# Mutating a minibinder against acyl carrier protein from Ekhidna

Target sequence: MDKTKIQSELLDIIDAYLPDEIDPSNITFDQHLINDLKINSVHIVDIILDIEEQFGITIEDESIGKINTVGDALELVQSRISK

Starting binder: SNLYKVARRPFRRIVKIIFYDIANHDDVPDDIRELAEELYDAVEDDDFDLDEVKDLTEELKEAIEDEEDDFFIGLKIGLEELADLLEESIEENQ

Predicted starting complex, target first:
Amino acid sequence: MDKTKIQSELLDIIDAYLPDEIDPSNITFDQHLINDLKINSVHIVDIILDIEEQFGITIEDESIGKINTVGDALELVQSRISK
Amino acid sequence: SNLYKVARRPFRRIVKIIFYDIANHDDVPDDIRELAEELYDAVEDDDFDLDEVKDLTEELKEAIEDEEDDFFIGLKIGLEELADLLEESIEENQ
Repeated sequence: MDKTKIQSELLDIIDAYLPDEIDPSNITFDQHLINDLKINSVHIVDIILDIEEQFGITIEDESIGKINTVGDALELVQSRISK
Repeated sequence: SNLYKVARRPFRRIVKIIFYDIANHDDVPDDIRELAEELYDAVEDDDFDLDEVKDLTEELKEAIEDEEDDFFIGLKIGLEELADLLEESIEENQ
């Protein structure tokens, strides 16, 4: 799967959980999912579940604490798909 | 989703995110931090007790009820949704 397509699909997943005040066109990879994008903890799990379904991958429970930024999520997805 | 009705793993994932969010925030009172630790410990086993986890979730919600900082407002929303999902799961398994 193309790296640009992975990024686009990941951002579409995240966009579904953004609060109204956050403009999805301004998202950068260094932004924190909770602190900057204001996504609550239940929705973080919903994002992880949507990622697993969308990309056909499994994210281990041990990896969840490592997903803090948009870039962290992108790197994780890319590494799991490359297998 | 039906996963919350038949599995404990989504709840453990939510609790872990809440715990790490609290653990990484500098200005958390000790009693709130201790409740987060209890909740984390309560979900450690794959077959954890849903009622115990719900009770601890409600205790943590009550402990942050009067906090007005943006961090605690967001945490409150997440805890409320977790408690609702736990209650739904408990009712489905009775």

All structures and binding effects here are inferred by computation, not observed.

## Mutant 1

Binder I17, in helix 1, rests against target S41, I44 and I64, while G78, in helix 4, grazes target N40 and V42. Are I17L and G78Q together bad news for binding?

Prediction: Yes, the pair does worse than the starting design, which remains the incumbent, or best so far. No reliable binding pose emerges. Crowding is possible, but neither mutation can be singled out.

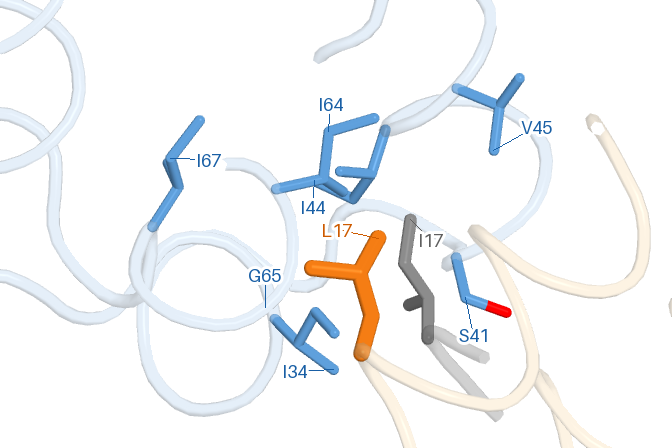
I17L near target S41, I44 and I64, with the old side chain gray, the new one orange and target residues blue. In every panel, a dashed line is a polar contact in that particular model; a bond that most other predictions lack is treated as absent in the text.

## Mutant 2

Binder E81, in helix 4, hydrogen-bonds to target N40 and leans on V42. Would E81Q leave binding unaffected?

Prediction: Yes, essentially, and the incumbent stays. Glutamine keeps both contacts, suggesting that the negative charge is dispensable.

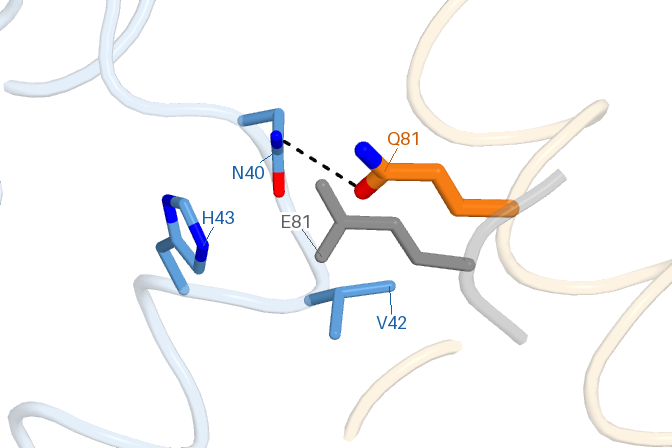
E81Q beside target N40, V42 and H43.

## Mutant 3

Binder L82, in helix 4, only brushes target V42. Would L82G tighten or loosen the grip?

Prediction: Loosen it. The model cannot place the mutant with confidence. So faint a contact hardly explains this; glycine may instead destabilize the helix.

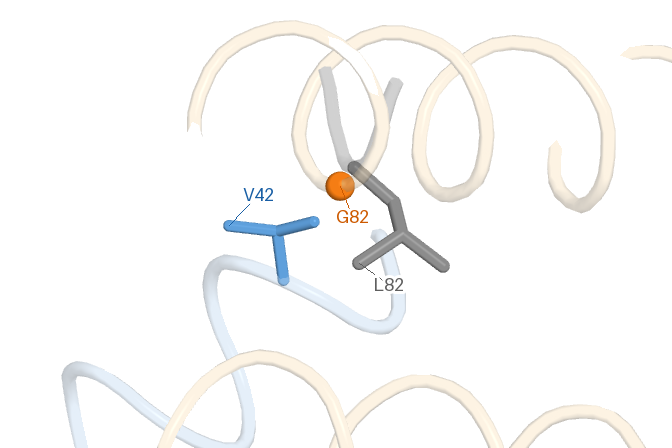
L82G laid onto the incumbent's pose, near target V42.

## Mutant 4

What does E81N do to binding, given binder E81's contacts with target N40 and V42?

Prediction: It impairs binding, leaving the pose uncertain. Asparagine has glutamine's amide but is one carbon shorter, so it may lack the reach.

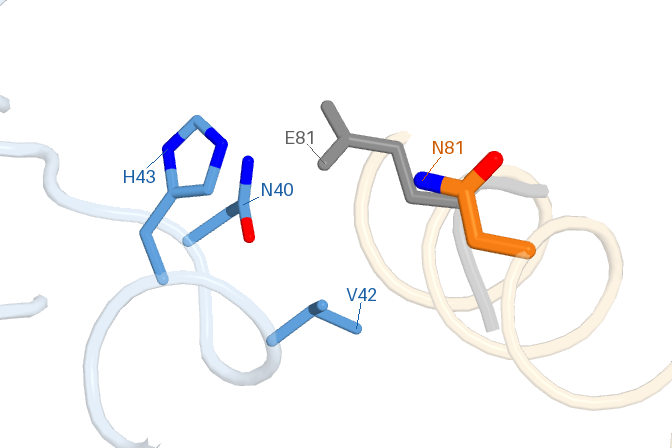
E81N with target N40, V42 and H43.

## Mutant 5

In binder helix 4, I77 skims target N40, the hydrogen-bond partner of E81. How would binding shift with I77F and E81H together?

Prediction: It would likely weaken, and no dependable pose is found. The rigid rings may fit poorly near target N40, though either mutation could be responsible.

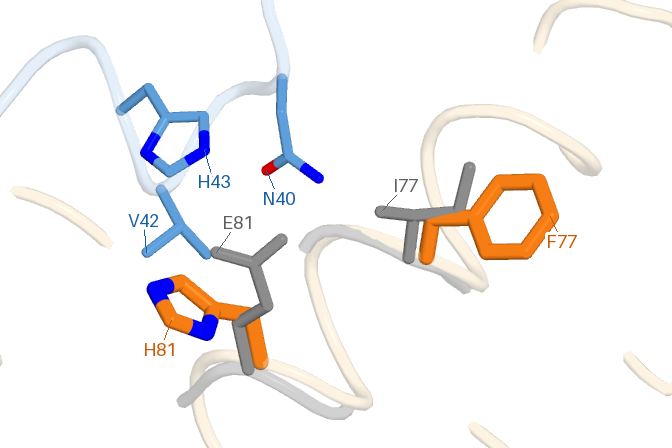
I77F and E81H near target N40, V42 and H43.

## Mutant 6

Binder L85, in helix 4, lightly touches target V42. Is L85R worth making?

Prediction: Not for binding; little change is expected, so it is not kept. Arginine lies against target V42 and forms a salt bridge with D46, and binder R9 gains one with target E52. Binder E81 loses its hydrogen bond to target N40, perhaps offsetting these gains.

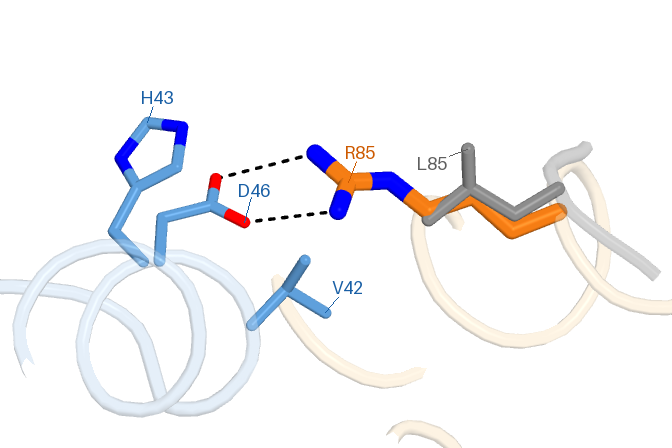
L85R beside target V42, H43 and D46.

## Mutant 7

Binder P10, in helix 1, has marginal contact with target V45. Is P10S bad news for binding?

Prediction: No, neither good nor bad, and the incumbent stands. Serine is just as peripheral. Binder L3 leaves target L49 and binder Y4 loses its hydrogen bond to target D46, so these loop contacts seem expendable here.

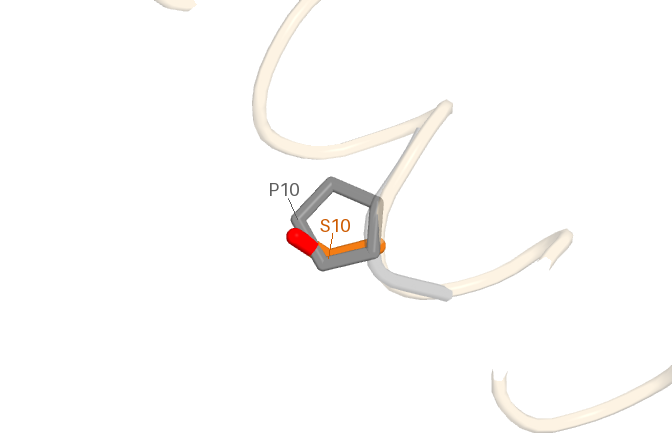
P10S, with no target residue close enough to be drawn.

## Mutant 8

E81I puts a hydrocarbon where the binder's glutamate meets target N40 and V42. Is it true that binding would be unaffected?

Prediction: No, binding would drop, with no trustworthy pose. Isoleucine's side chain cannot hydrogen-bond, and its branching near the backbone may also fit poorly.

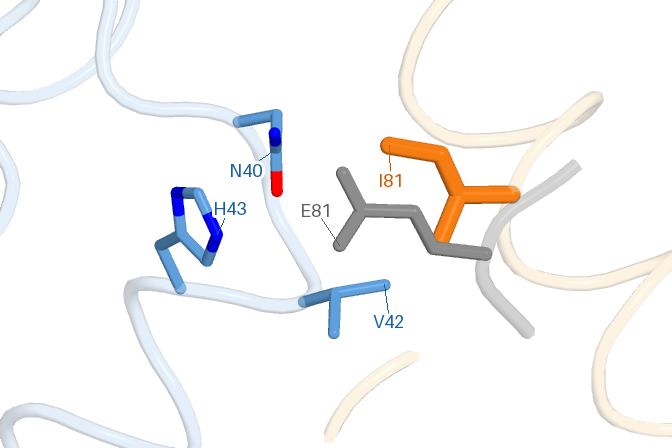
E81I near target N40, V42 and H43.

## Mutant 9

Binder R13, in helix 1, lies against target V45 and I64, forms salt bridges with E52 and D61, and hydrogen-bonds to the I59 backbone. Would R13M tighten or loosen the grip?

Prediction: Tighten it greatly, and this mutant becomes the incumbent. Methionine gives up the polar bonds but nestles among target V45, I48, L49 and I64. This greasy patch probably suits a flexible nonpolar chain better than a charge that must shed water. Binder R9 also pairs with target E52, and binder I77 settles against target N40.

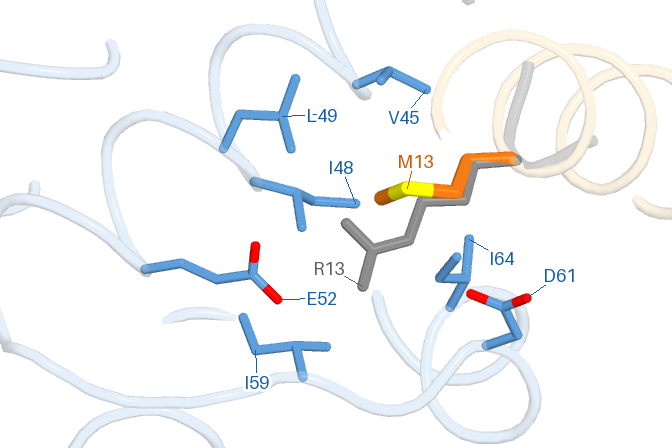
R13M amid target V45, I48, L49, E52, I59, D61 and I64.

## Mutant 10

Binder E81 still contacts target N40 and V42 in the new incumbent. What does E81L do to binding?

Prediction: It impairs binding. Leucine keeps the target V42 contact but loses the hydrogen bond, and binder I77 comes away from target N40. With only glutamine matching glutamate, the position seems to need both length and a polar tip.

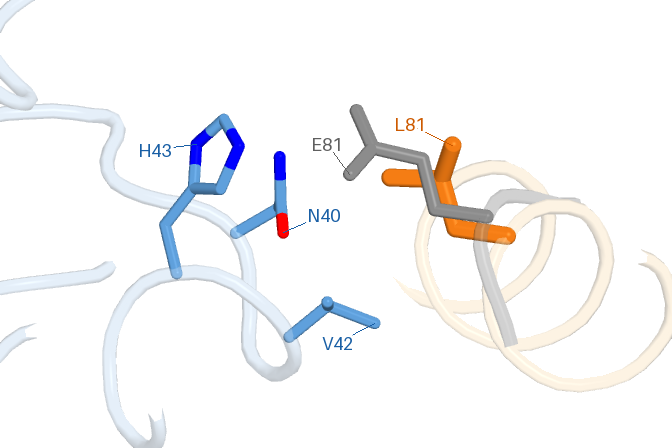
E81L beside target N40, V42 and H43.

## Mutant 11

Binder G74, in helix 4, makes no lasting contact with the target. How would binding shift with G74I?

Prediction: It would probably strengthen, and G74I joins R13M in the incumbent. Isoleucine reaches target I34, K38 and N40, apparently filling space that glycine leaves empty. Replacing glycine may also steady the helix.

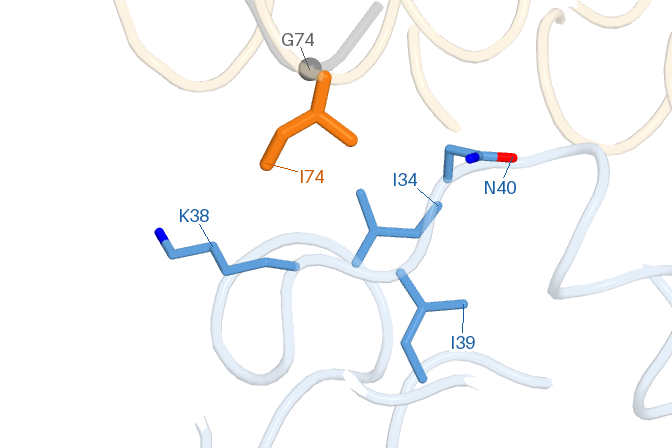
G74I against target I34, K38, I39 and N40.

## Mutant 12

Binder K16, in helix 1, forms a salt bridge with target D61 in the incumbent. Is K16I worth making?

Prediction: Not on this evidence; binding hardly changes and the incumbent stays. Isoleucine rests on target D61 and I64, apparently an even trade of charge pairing for packing.

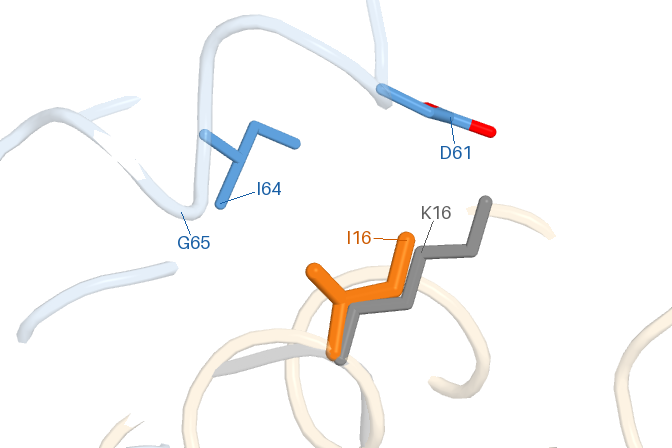
K16I near target D61, I64 and G65.

## Mutant 13

Binder P10 now grazes target V45 and L49. Is P10N bad news for binding?

Prediction: Yes, binding is expected to fall. Asparagine keeps those faint contacts, but binder M13 loses target I48 and binder Y4 loses target D46. Since P10S drops the Y4 bond without penalty, disturbed packing at M13 is the likelier cause, though the two mutants have different backgrounds.

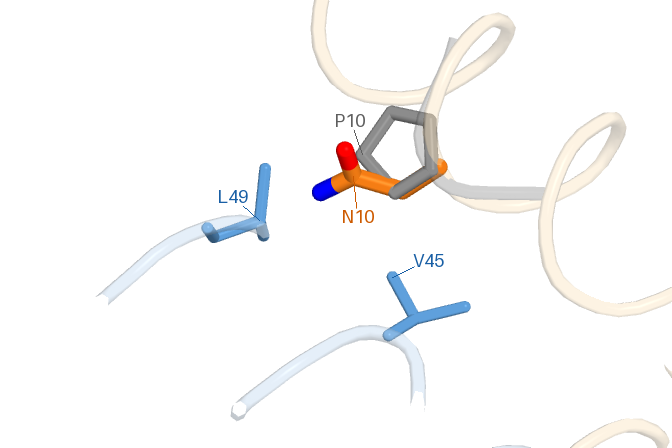
P10N near target V45 and L49.

## Mutant 14

Binder R9, in helix 1, forms a salt bridge with target E52 and a hydrogen bond with the I59 backbone. Would R9L leave binding unaffected?

Prediction: No, binding would drop sharply. Leucine finds no stable contact, and binder L3, Y4 and L85 lose target L49, D46 and V42, respectively. Arginine's long, charged chain probably anchors this end of the interface.

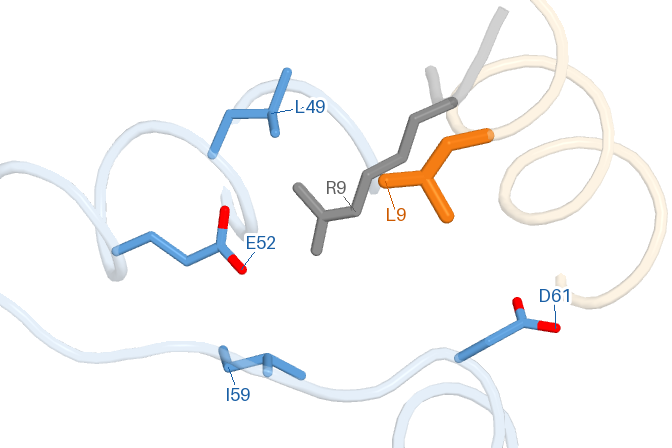
R9L with target L49, E52, I59 and D61.

## Mutant 15

Binder G78, in helix 4, sits in light contact with target N40, S41 and V42. Would G78V tighten or loosen the grip?

Prediction: Loosen it greatly. Valine presses on target S41, to which binder D21 gains a hydrogen bond. However, binder I74 loses target K38 and N40, and binder I77 also loses N40. The branched side chain may wedge helix 4 away.

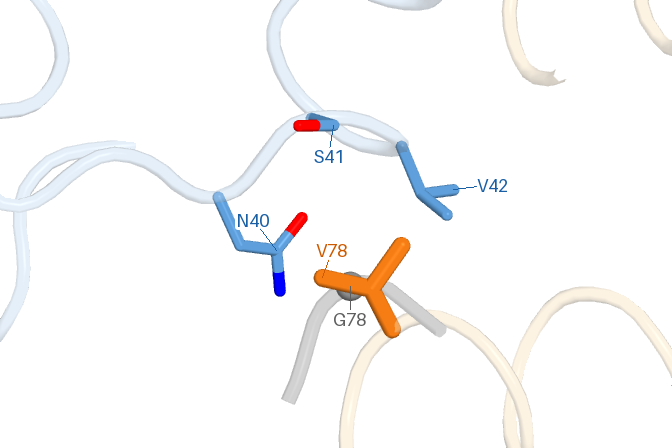
G78V facing target N40, S41 and V42.

## Mutant 16

Binder D21, in helix 1, just brushes target I34 in the incumbent. What does D21N do to binding?

Prediction: It leaves binding about the same and is not adopted. Asparagine sits more closely against target I34, but neither that nor removing the charge appears to matter much.

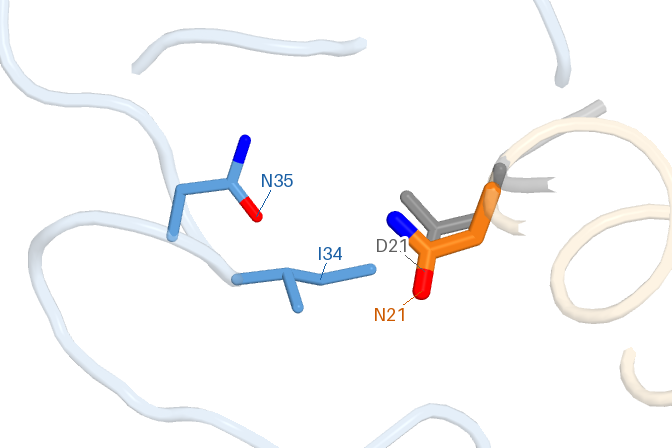
D21N beside target I34 and N35.

## Mutant 17

In binder helix 1, K16 pairs with target D61, and I17 touches target S41, I44 and I64. How would binding shift with K16I and I17V together?

Prediction: It would probably strengthen, and the incumbent takes both mutations. Binder I16 covers target D61 and I64, V17 keeps target S41 and I44, and binder D21 closes on target I34. Because K16I alone is neutral, the smaller valine seems to make the difference, perhaps by letting the helix sit closer. I17V is untested alone, so it may need its neighbor.

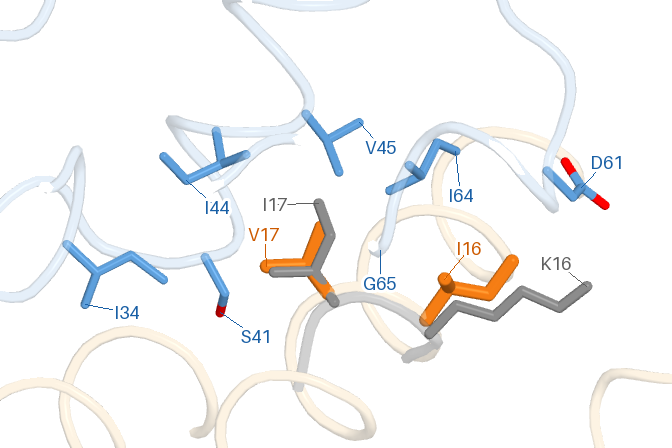
K16I and I17V among target I34, S41, I44, V45, D61, I64 and G65.

## Mutant 18

Binder G78 still skims target N40, S41 and V42. Is G78A worth making?

Prediction: Not for binding; no real change is expected, and glycine stays. Alanine fits against target N40 and S41, suggesting room for a methyl group. Binder R9 gains a salt bridge to target D61 and binder E81 a hydrogen bond to target H43, while binder L85 loses target V42.

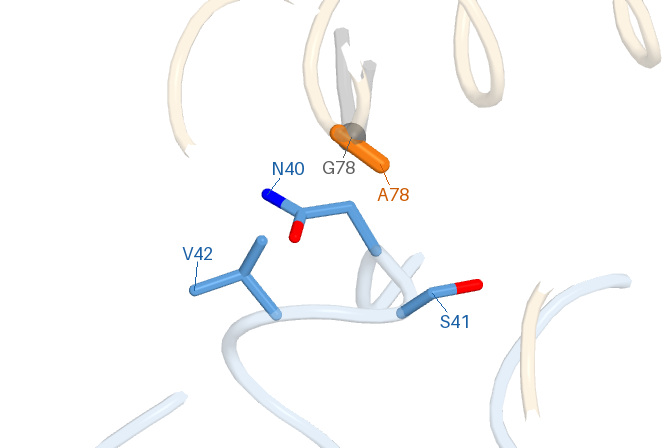
G78A facing target N40, S41 and V42.

## Mutant 19

Binder I77, in helix 4, rests against target N40. Is I77H bad news for binding?

Prediction: No, neither good nor bad, so the incumbent holds. Histidine makes only glancing contact with target N40, suggesting that close packing here contributes little.

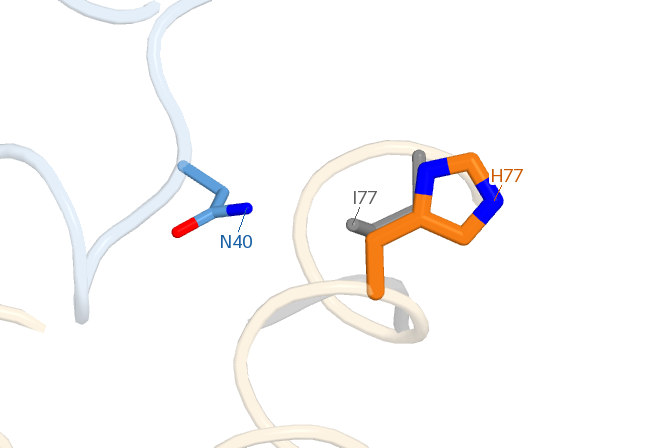
I77H beside target N40.

## The final design

The best design is mutant 17, which carries R13M, K16I, I17V and G74I. It has a confidently modelled interface and is predicted to bind far better than the start.

Final sequence: SNLYKVARRPFRMIVIVIFYDIANHDDVPDDIRELAEELYDAVEDDDFDLDEVKDLTEELKEAIEDEEDDFFIILKIGLEELADLLEESIEENQ

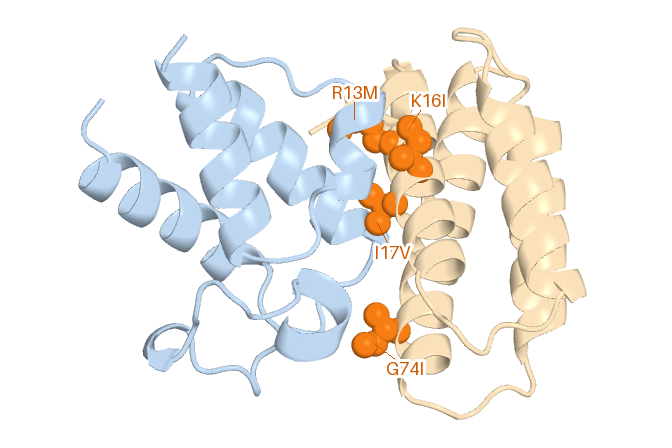
The final complex, with the target pale blue, the binder pale orange and side chains that differ from the start as orange spheres.

## What this target wants

On binder helix 1, the predictions favor a flexible hydrophobic residue, methionine, at position 13, facing target V45, I48, L49 and I64. They favor keeping arginine at 9 for target E52 and the I59 backbone, and pairing isoleucine at 16 with the smaller valine at 17, over target S41, I44, D61 and I64. Binder R12, I14, I18 and Y20 also contact the target but are untested.

On binder helix 4, they favor isoleucine at 74 near target K38 and N40, glycine or alanine at 78, and a long polar side chain, glutamate or glutamine, at 81 for target N40 and V42. Positions 21, 77 and 85 tolerate the single mutations tried.

The predictions argue against leucine at binder position 9, asparagine at 10, bulk at 78, shorter or nonpolar side chains at 81, and glycine at 82.